# Shaping a nanobody against a DUF2203 protein

The target is a DUF2203 domain-containing protein from an Elusimicrobiota bacterium, and the sequence used here may be just one domain of it.

Target sequence: MRYFSVKEAEALIGDLEEIFARARALRDQAEKKAQNVRALEEADTDPASAALERGQLMFLANGINECLGQVAALGAVPKGLDPALVDFPHRLDGREVYLCWSAGEKNISHYHGIEEGFGGRTPLPKKKAAS

The binder is a nanobody of 121 residues, with three binding loops called CDR1, CDR2 and CDR3. Numbering runs sequentially along each chain and follows no antibody scheme.

Starting nanobody: QVQLQESGGGLVQAGGSLRLSCTYSGQTVNIYAMGWFRQAPGKERETVATILIGVDYSQYADAVKGRFTISRDNAKDTVYLEMNSLKPEDTAVYYCASLSLGPDGPTPVNWGQGTQVTVSS

Folding the sequences together gives this model.
């Protein structure tokens, strides 16, 4: 498991925004295709068209998975697409936590424990001035 | 490696309902779909329902269409099987599985421990 500093995680935000923009565009296309596939399956009058459209849906779904794989290849943990959520393994005061980021956030400002989720996240402590 | 944990099985009378849950965790990046499978005594394990992780698209075995609903909550990494109008022939151990997309299409690659569903008349 790779551990990130806050600065290392922040350096990836631009790449993550691009990956998730593509993943969400693919998901939007896939949802439209899924509606069409369901309609063809319910009508059950053209099994060849249903099979073709289903194949196209599966291709789009695989594209979404490839985008999530690109996030994982950076060492981050993708947690969802809507909203787009990413966790970064991090050590805070000797304990393991996840830095968390949601698409649209300009920096990394929160963390949560390993057993907690995005909704239980806590602000990162600020650097103290020298005494 | 993906860890899967089923819950919600039990004994129910025919016509009744149950809701199964499956939480998944670990290295989930290769999960293409989630599925529920079942195995009755002396029979081979069979697909009950599958759902894509990234898209709202589900498939069902003919025997359960209209009675069972698969759904997911990606924020909780959980998939559900809502079973209604249960029949004695639905009696089986129900397994949750994660599926990856291989060269021959979606393939189960990780399995839960199973949860017993028993439907009495």
């Amino acid at each position: 498991m790779r551990y990130f500093s806050v600065k290392e995680a922040e350096a990836l935000i631009g790449d993550l925004e691009e990956i998730f923009a593509r993943a969400r565009a693919l998901r939007d296309q896939a949802e439209k295709k899924a509606q069409n596939v369901r309609a063809l399956e319910e009508a059950d009058t053209d099994p060849a068209s249903a099979a073709l459209e289903r194949g196209q849906l599966m291709f789009l779904a695989n594209g979404i998975n490839e985008c999530l794989g690109q996030v994982a290849a950076l060492g981050a943990v993708p947690k969802g697409l809507d909203p787009a959520l990413v966790d970064f393994p991090h050590r805070l005061d000797g304990r393991e936590v996840y830095l968390c980021w949601s698409a649209g956030e300009k920096n990394i400002s929160h963390y949560h424990g390993i057993e907690e989720g995005f909704g239980g996240r806590t602000p990162l402590p600020k650097k103290k001035a020298a005494s | 490696q993906v860890q899967l944990q089923e819950s919600g099985g039990g004994l129910v009378q025919a016509g009744g309902s149950l809701r199964l849950s499956c939480t998944y965790s670990g290295q989930t990046v290769n999960i293409y779909a989630m599925g529920w499978f079942r195995q009755a005594p002396g029979k081979e394990r069979e697909t009950v329902a599958t759902i894509l992780i990234g898209v709202d698209y589900s498939q069902y075995a003919d025997a359960v269409k209209g009675r069972f609903t698969i759904s997911r909550d990606n924020a909780k990494d959980t998939v559900y099987l809502e079973m209604n109008s249960l029949k004695p022939e639905d009696t089986a151990v129900y397994y949750c599985a994660s599926l990856s997309l291989g060269p021959d299409g979606p393939t189960p690659v990780n399995w839960g421990q199973g949860t017993q569903v028993t439907v009495s008349s």

The site is mostly helical. One stretch of the target, from R27 to E41, mixes charged residues with small nonpolar ones. Another, from R54 to A72, carries the greasy L57, M58, I64 and L68 alongside the polar N62 and N65. Target P78 and L81 lie outside these helices.

Each design edits the template, meaning the best nanobody up to that point, and is compared with it. Every structure here, and every gain, loss or tie, is a computational estimate rather than a measurement.

## Design 1: D56F

The first edit is D56F, in CDR2, and its predicted effect is negative.

Binder D56 hydrogen-bonds through its backbone to target E31 and R38, although its negative charge sits close to that of E31. Phenylalanine removes this clash of charges, but the nanobody can no longer be placed reliably on the target. A bulky ring may be a poor match for such a charged spot. D56 stays.

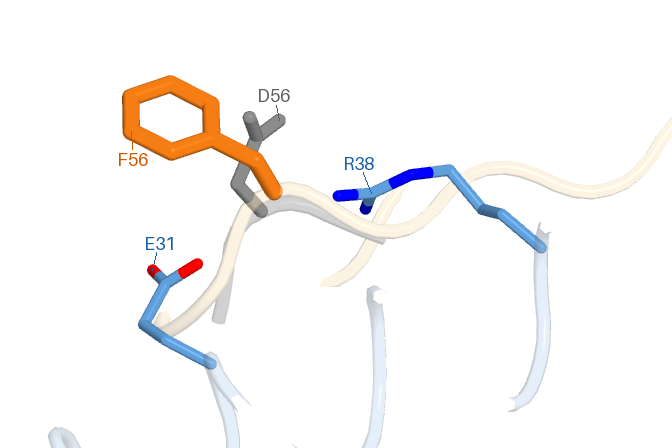
D56F beside target E31 and R38, with the old side chain in gray, the new one in orange and target residues in blue. In every panel, a dashed line is a polar contact in that particular model; the text follows the consensus of the predictions, so the two can differ.

## Design 2: Y57L

Y57L, at the next CDR2 position, has a strongly negative predicted effect.

Binder Y57 rests against target V37, E41, L57 and M58 and hydrogen-bonds to E41 and R54. Tyrosine suits this mixed surface, offering a ring to the nonpolar parts and a hydroxyl to the charged ones. Leucine is shorter and has no polar tip, which probably explains why no dependable binding arrangement emerges. The template is unchanged.

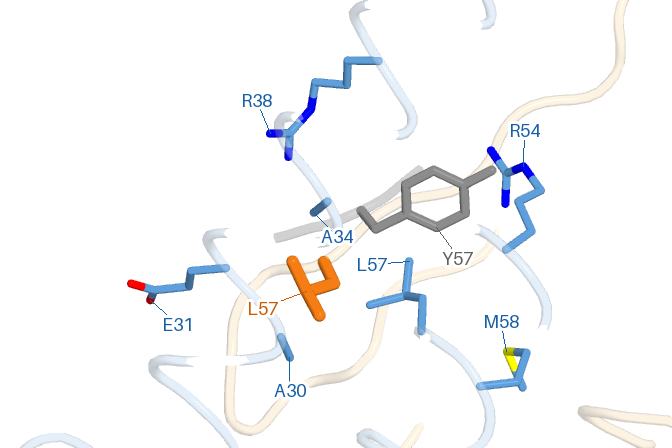
Y57L among target residues including R38, R54, L57 and M58.

## Design 3: I31E

For I31E, in CDR1, the predicted effect is positive.

Binder I31 only grazes target N65, whereas the new glutamate forms a hydrogen bond to it. Elsewhere, binder V29 loses contact with target A72 and P78, and binder L101 with target N62. The new bond comes from the binder's backbone, so the gain may reflect how the loop sits more than any need for a negative charge. This design becomes the template.

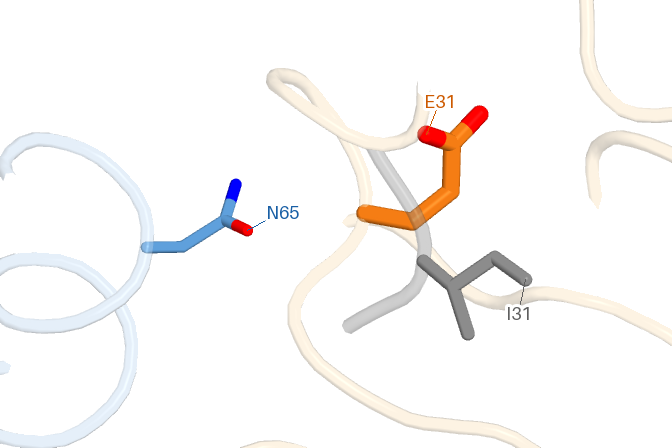
I31E next to target N65.

## Design 4: T28Y

Also in CDR1, T28Y comes out neutral in the prediction.

Binder T28 brushes target N65, and the tyrosine finds no lasting contact at all. Binder Y32 does gain contact with target N65, and binder L101 with target N62, but without a net benefit. Position 28 seems too peripheral to make use of a large ring, and the edit is dropped.

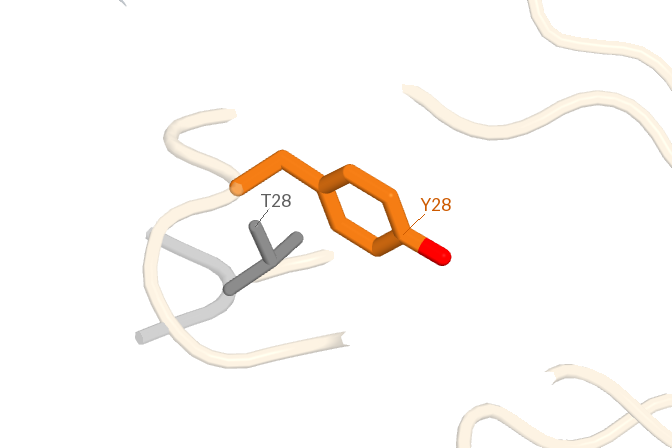
T28Y, with no target residue near enough to be drawn.

## Design 5: L52R

Back in CDR2, L52R is predicted to have a large negative effect.

Binder L52 nestles against target L57, M58 and A61, an entirely nonpolar patch. With arginine there, the modelled complex becomes uncertain. The likely reason is that a long, charged side chain must shed water to fit, and this patch offers no partner for its charge. L52 is kept.

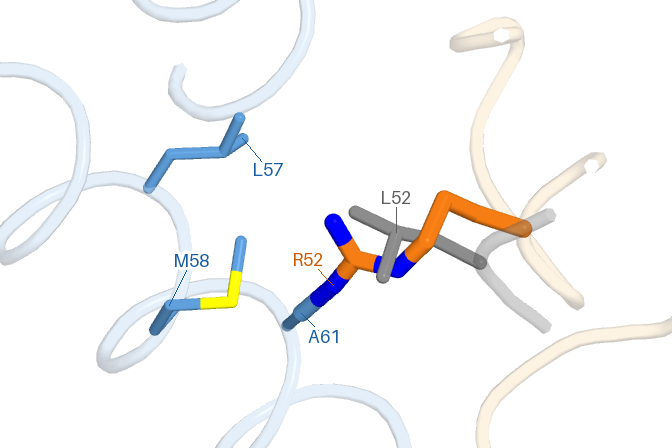
L52R facing target L57, M58 and A61.

## Design 6: Y57Q

With Y57Q, the predicted effect is strongly negative.

In this template, binder Y57 lies across target V37, R38, E41, L57 and M58, with a hydrogen bond to E41. Glutamine can form hydrogen bonds but lacks the broad ring, and the model finds no convincing way to seat the nanobody. Taken with Y57L, this suggests that neither a greasy chain nor a polar tip is enough alone. The tyrosine remains.

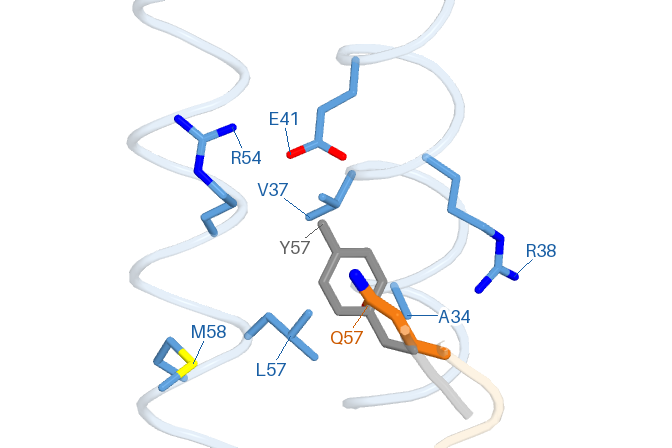
Y57Q surrounded by target residues including V37, R38, E41, R54, L57 and M58.

## Design 7: G54Y

G54Y, another CDR2 edit, brings a large positive predicted effect.

Binder G54 has no side chain and makes only glancing contact with target R27. The tyrosine reaches target I64, L68 and L81, a hydrophobic cluster that glycine leaves unused. Binder V29 also settles against target L68, and binder L101 regains target N62. Covering greasy surface with a large ring is a plausible source of the gain, and this design is the new template.

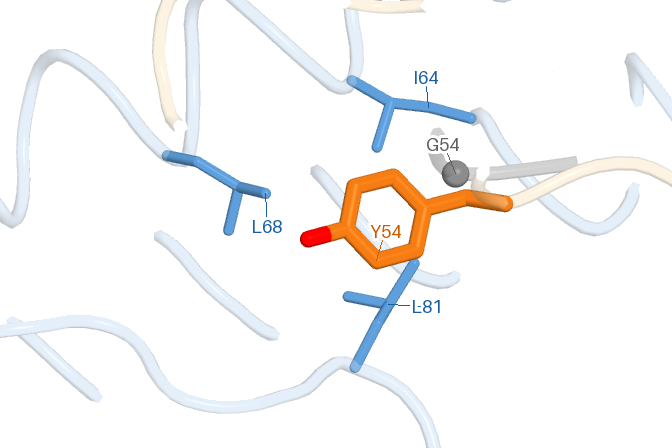
G54Y with target I64, L68 and L81.

## Design 8: E31Y, Y32S and Y54V

This design combines E31Y and Y32S in CDR1 with Y54V in CDR2. Together, their predicted effect is negative.

Binder position 31 gives up its backbone hydrogen bond to target N65. Binder S32 hydrogen-bonds to target N62 but loses the old ring's contact with M58 and A61. Binder V54 keeps target I64 while falling short of L68 and L81. Binder L52 gains target M58, and binder L101 trades its packing against target N62 for a backbone hydrogen bond.

Less nonpolar coverage could explain the decline, though no one edit can be blamed. None is carried forward.

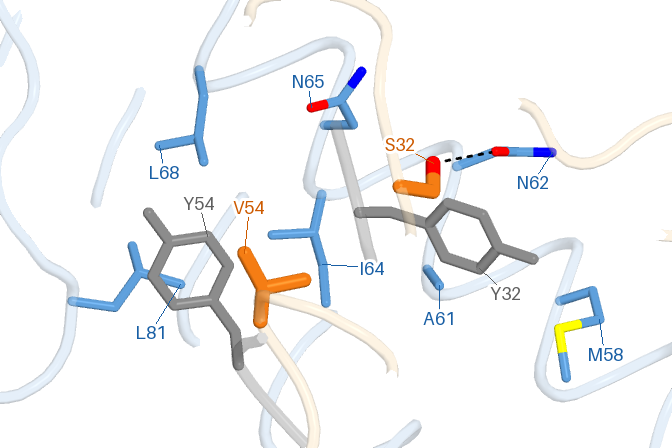
Y54V and Y32S, with target residues including M58, A61, N62, I64, L68 and L81.

## Design 9: E31I, Y32F and I53M

Here E31I and Y32F in CDR1 join I53M in CDR2, and the predicted effect is positive.

Binder position 31 returns to isoleucine yet keeps its backbone hydrogen bond to target N65, so that bond does not require glutamate. Binder F32, lacking tyrosine's hydroxyl, retains target M58 and A61 and adds N62. Position 53 has no consistent target contact before or after. Nearby, binder L52 gains target M58 and binder V55 gains target A61, while binder D56 again comes close to the like charge of target E31.

Closer nonpolar packing around M58 and A61 may be what helps, but the credit belongs to the set. All three edits enter the template.

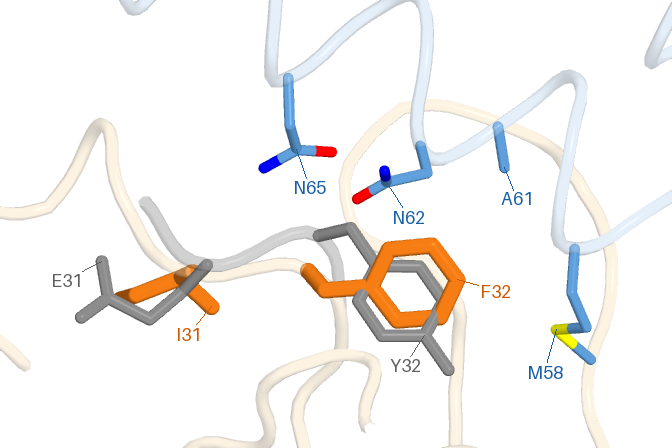
Y32F and E31I alongside target M58, A61, N62 and N65.

## Design 10: V29L, Y54N and P108S

The edits are V29L in CDR1, Y54N in CDR2 and P108S in CDR3. The prediction shows a strongly negative effect.

Binder V29 makes a backbone hydrogen bond to target N65 and touches L68 and P78. Leucine keeps P78 and picks up A72, but loses N65 and L68. Binder Y54, now lying along target I64, N65 and L68, gives way to an asparagine that reaches only I64. Position 108 has no stable contact in either form. Binder Y57 also slips off target A34 and R38, and binder L101 off target M58.

The losses span the interface, and the edits' separate shares are unknown. The template stands.

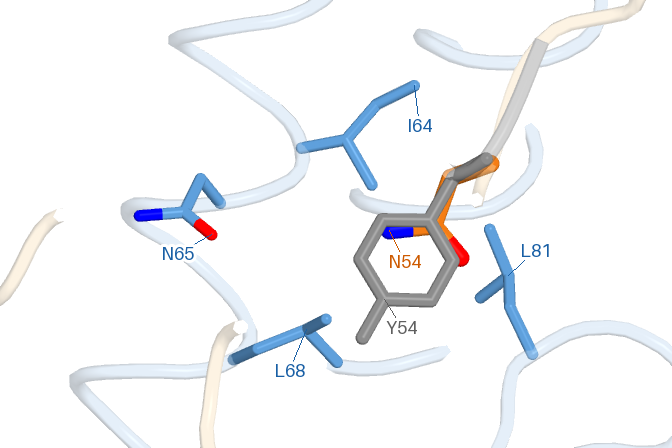
Y54N near target I64, N65, L68 and L81.

## Design 11: L101I

The predicted effect of L101I, in CDR3, is neutral.

Binder L101 touches target M58 and N62, while isoleucine holds only N62. The two side chains match in size and greasiness, and this particular contact with M58 appears dispensable, perhaps because binder F32, L52 and Y57 also cover it. The template keeps leucine.

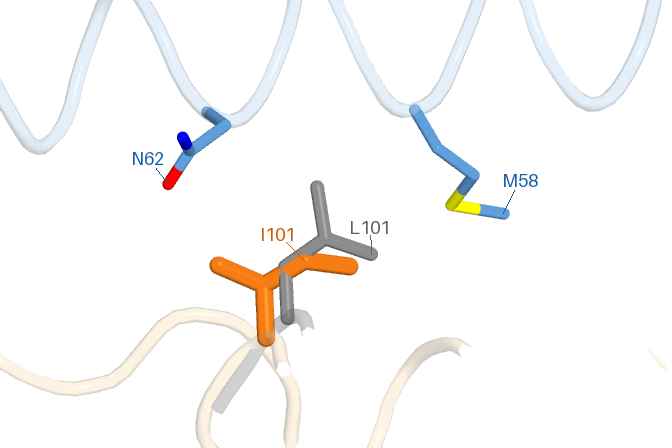
L101I beside target M58 and N62.

## Design 12: F32Y, Y57G and L101Y

F32Y, Y57G and L101Y alter one position in each loop, with a large negative predicted effect.

In the template, binder F32 and L101 both meet target M58 and N62. Binder Y57 stretches over target A34, V37, R38, E41, L57 and M58, hydrogen-bonding to E41 and R54. After the edits, the nanobody's placement is too uncertain to read contacts from. Stripping away the Y57 side chain is the leading suspect, given designs 2 and 6, although the other edits may contribute. All three are discarded.

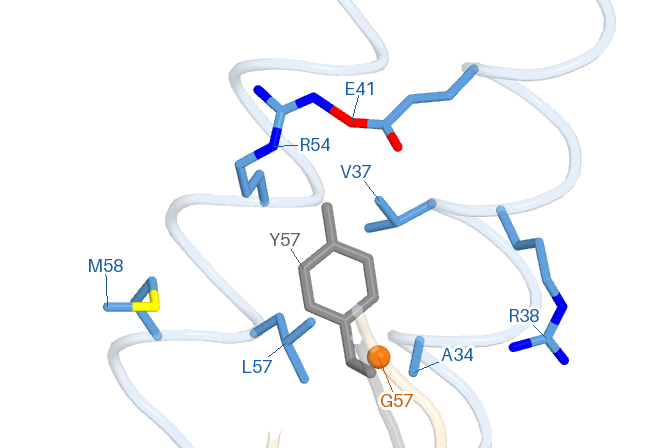
Y57G amid target A34, V37, R38, E41, R54, L57 and M58.

## Design 13: Y54A

On its own, Y54A has a negative predicted effect.

Binder Y54 covers target I64, N65 and L68, but alanine's methyl group meets only I64. Binder N30 gains hydrogen bonds to target N65 and the backbone of G69, which apparently do not make up for the missing ring. Y54 stays.

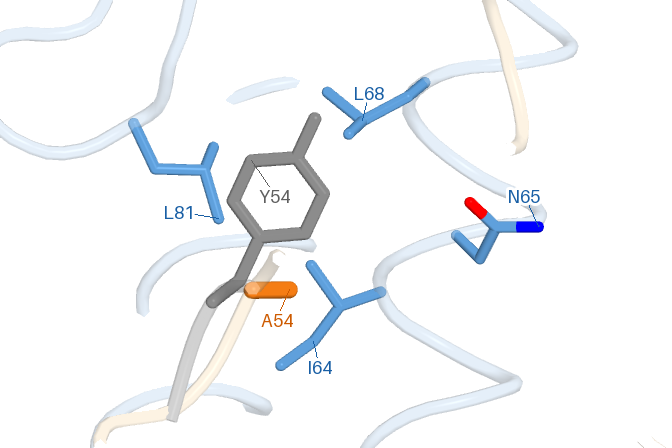
Y54A opposite target I64, N65, L68 and L81.

## Design 14: Y54I

When the edit is Y54I, the predicted effect is also negative.

Isoleucine is bigger than alanine and very hydrophobic, yet it too contacts only target I64, losing N65 and L68. The backbone hydrogen bond to target N65 passes from binder I31 to N30, and binder Y57 loses target A34. Greasiness without the ring's reach seems insufficient, and the template is retained.

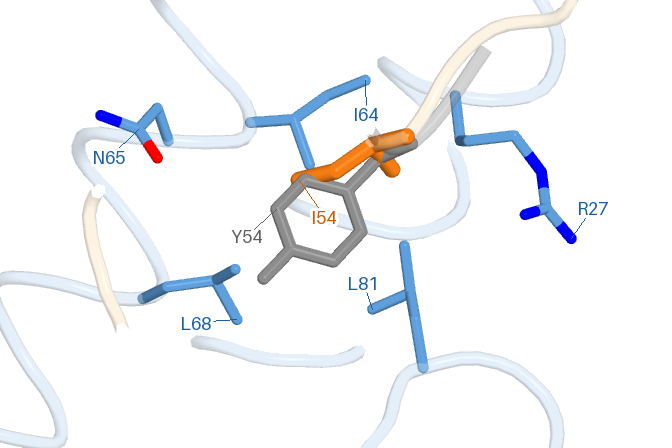
Y54I with target R27, I64, N65, L68 and L81.

## Design 15: Y54S

Y54S lands on the negative side of the prediction.

Serine offers a hydroxyl without a ring, and of tyrosine's target partners it keeps only I64. Binder I31 loses its backbone hydrogen bond to target N65, and binder Y57 its contact with target A34. Small, branched and polar replacements all miss N65 and L68, which points to size and shape as the tyrosine's advantage. The edit is not kept.

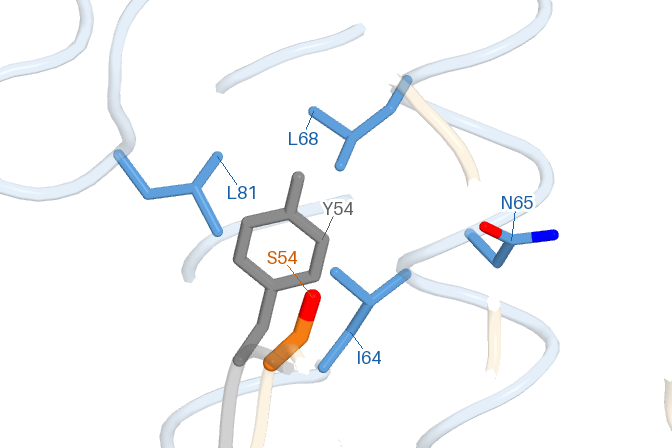
Y54S close to target I64, N65, L68 and L81.

## The final design

The best design overall is design 9. It differs from the starting nanobody by Y32F, I53M and G54Y, since position 31 has returned to isoleucine. Its predicted improvement over the start is large, and its interface is modelled with confidence.

Final nanobody: QVQLQESGGGLVQAGGSLRLSCTYSGQTVNIFAMGWFRQAPGKERETVATILMYVDYSQYADAVKGRFTISRDNAKDTVYLEMNSLKPEDTAVYYCASLSLGPDGPTPVNWGQGTQVTVSS

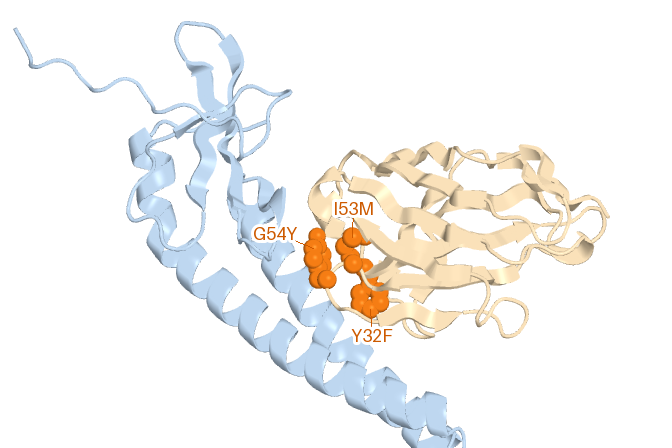
The whole final complex, with the target in pale blue, the binder in pale orange and the side chains that differ from the start as orange spheres.

## What this target wants from a binder

The predictions favor an interface built around two CDR2 tyrosines. Binder Y57 spans both helical stretches and hydrogen-bonds to target E41 and R54, apparently needing both its ring and its polar tip. Binder Y54 covers target I64, N65 and L68, where every smaller residue tried does worse. Other aromatic residues are untested at both positions.

Around target L57, M58 and A61, the models favor nonpolar side chains: leucine at binder position 52, phenylalanine at 32 (though it is never tested alone) and either leucine or isoleucine at 101, toward target N62. The unedited binder V55 adds contact with target A30, E31 and A61. Binder V29 and I31 hydrogen-bond to target N65 through their backbones, so loop position probably matters there as well as side-chain chemistry.

The predictions argue against shrinking either tyrosine, putting arginine at binder position 52, or replacing binder D56 with phenylalanine, despite the like charge next to it. Extra bulk at binder position 28 brings no predicted benefit.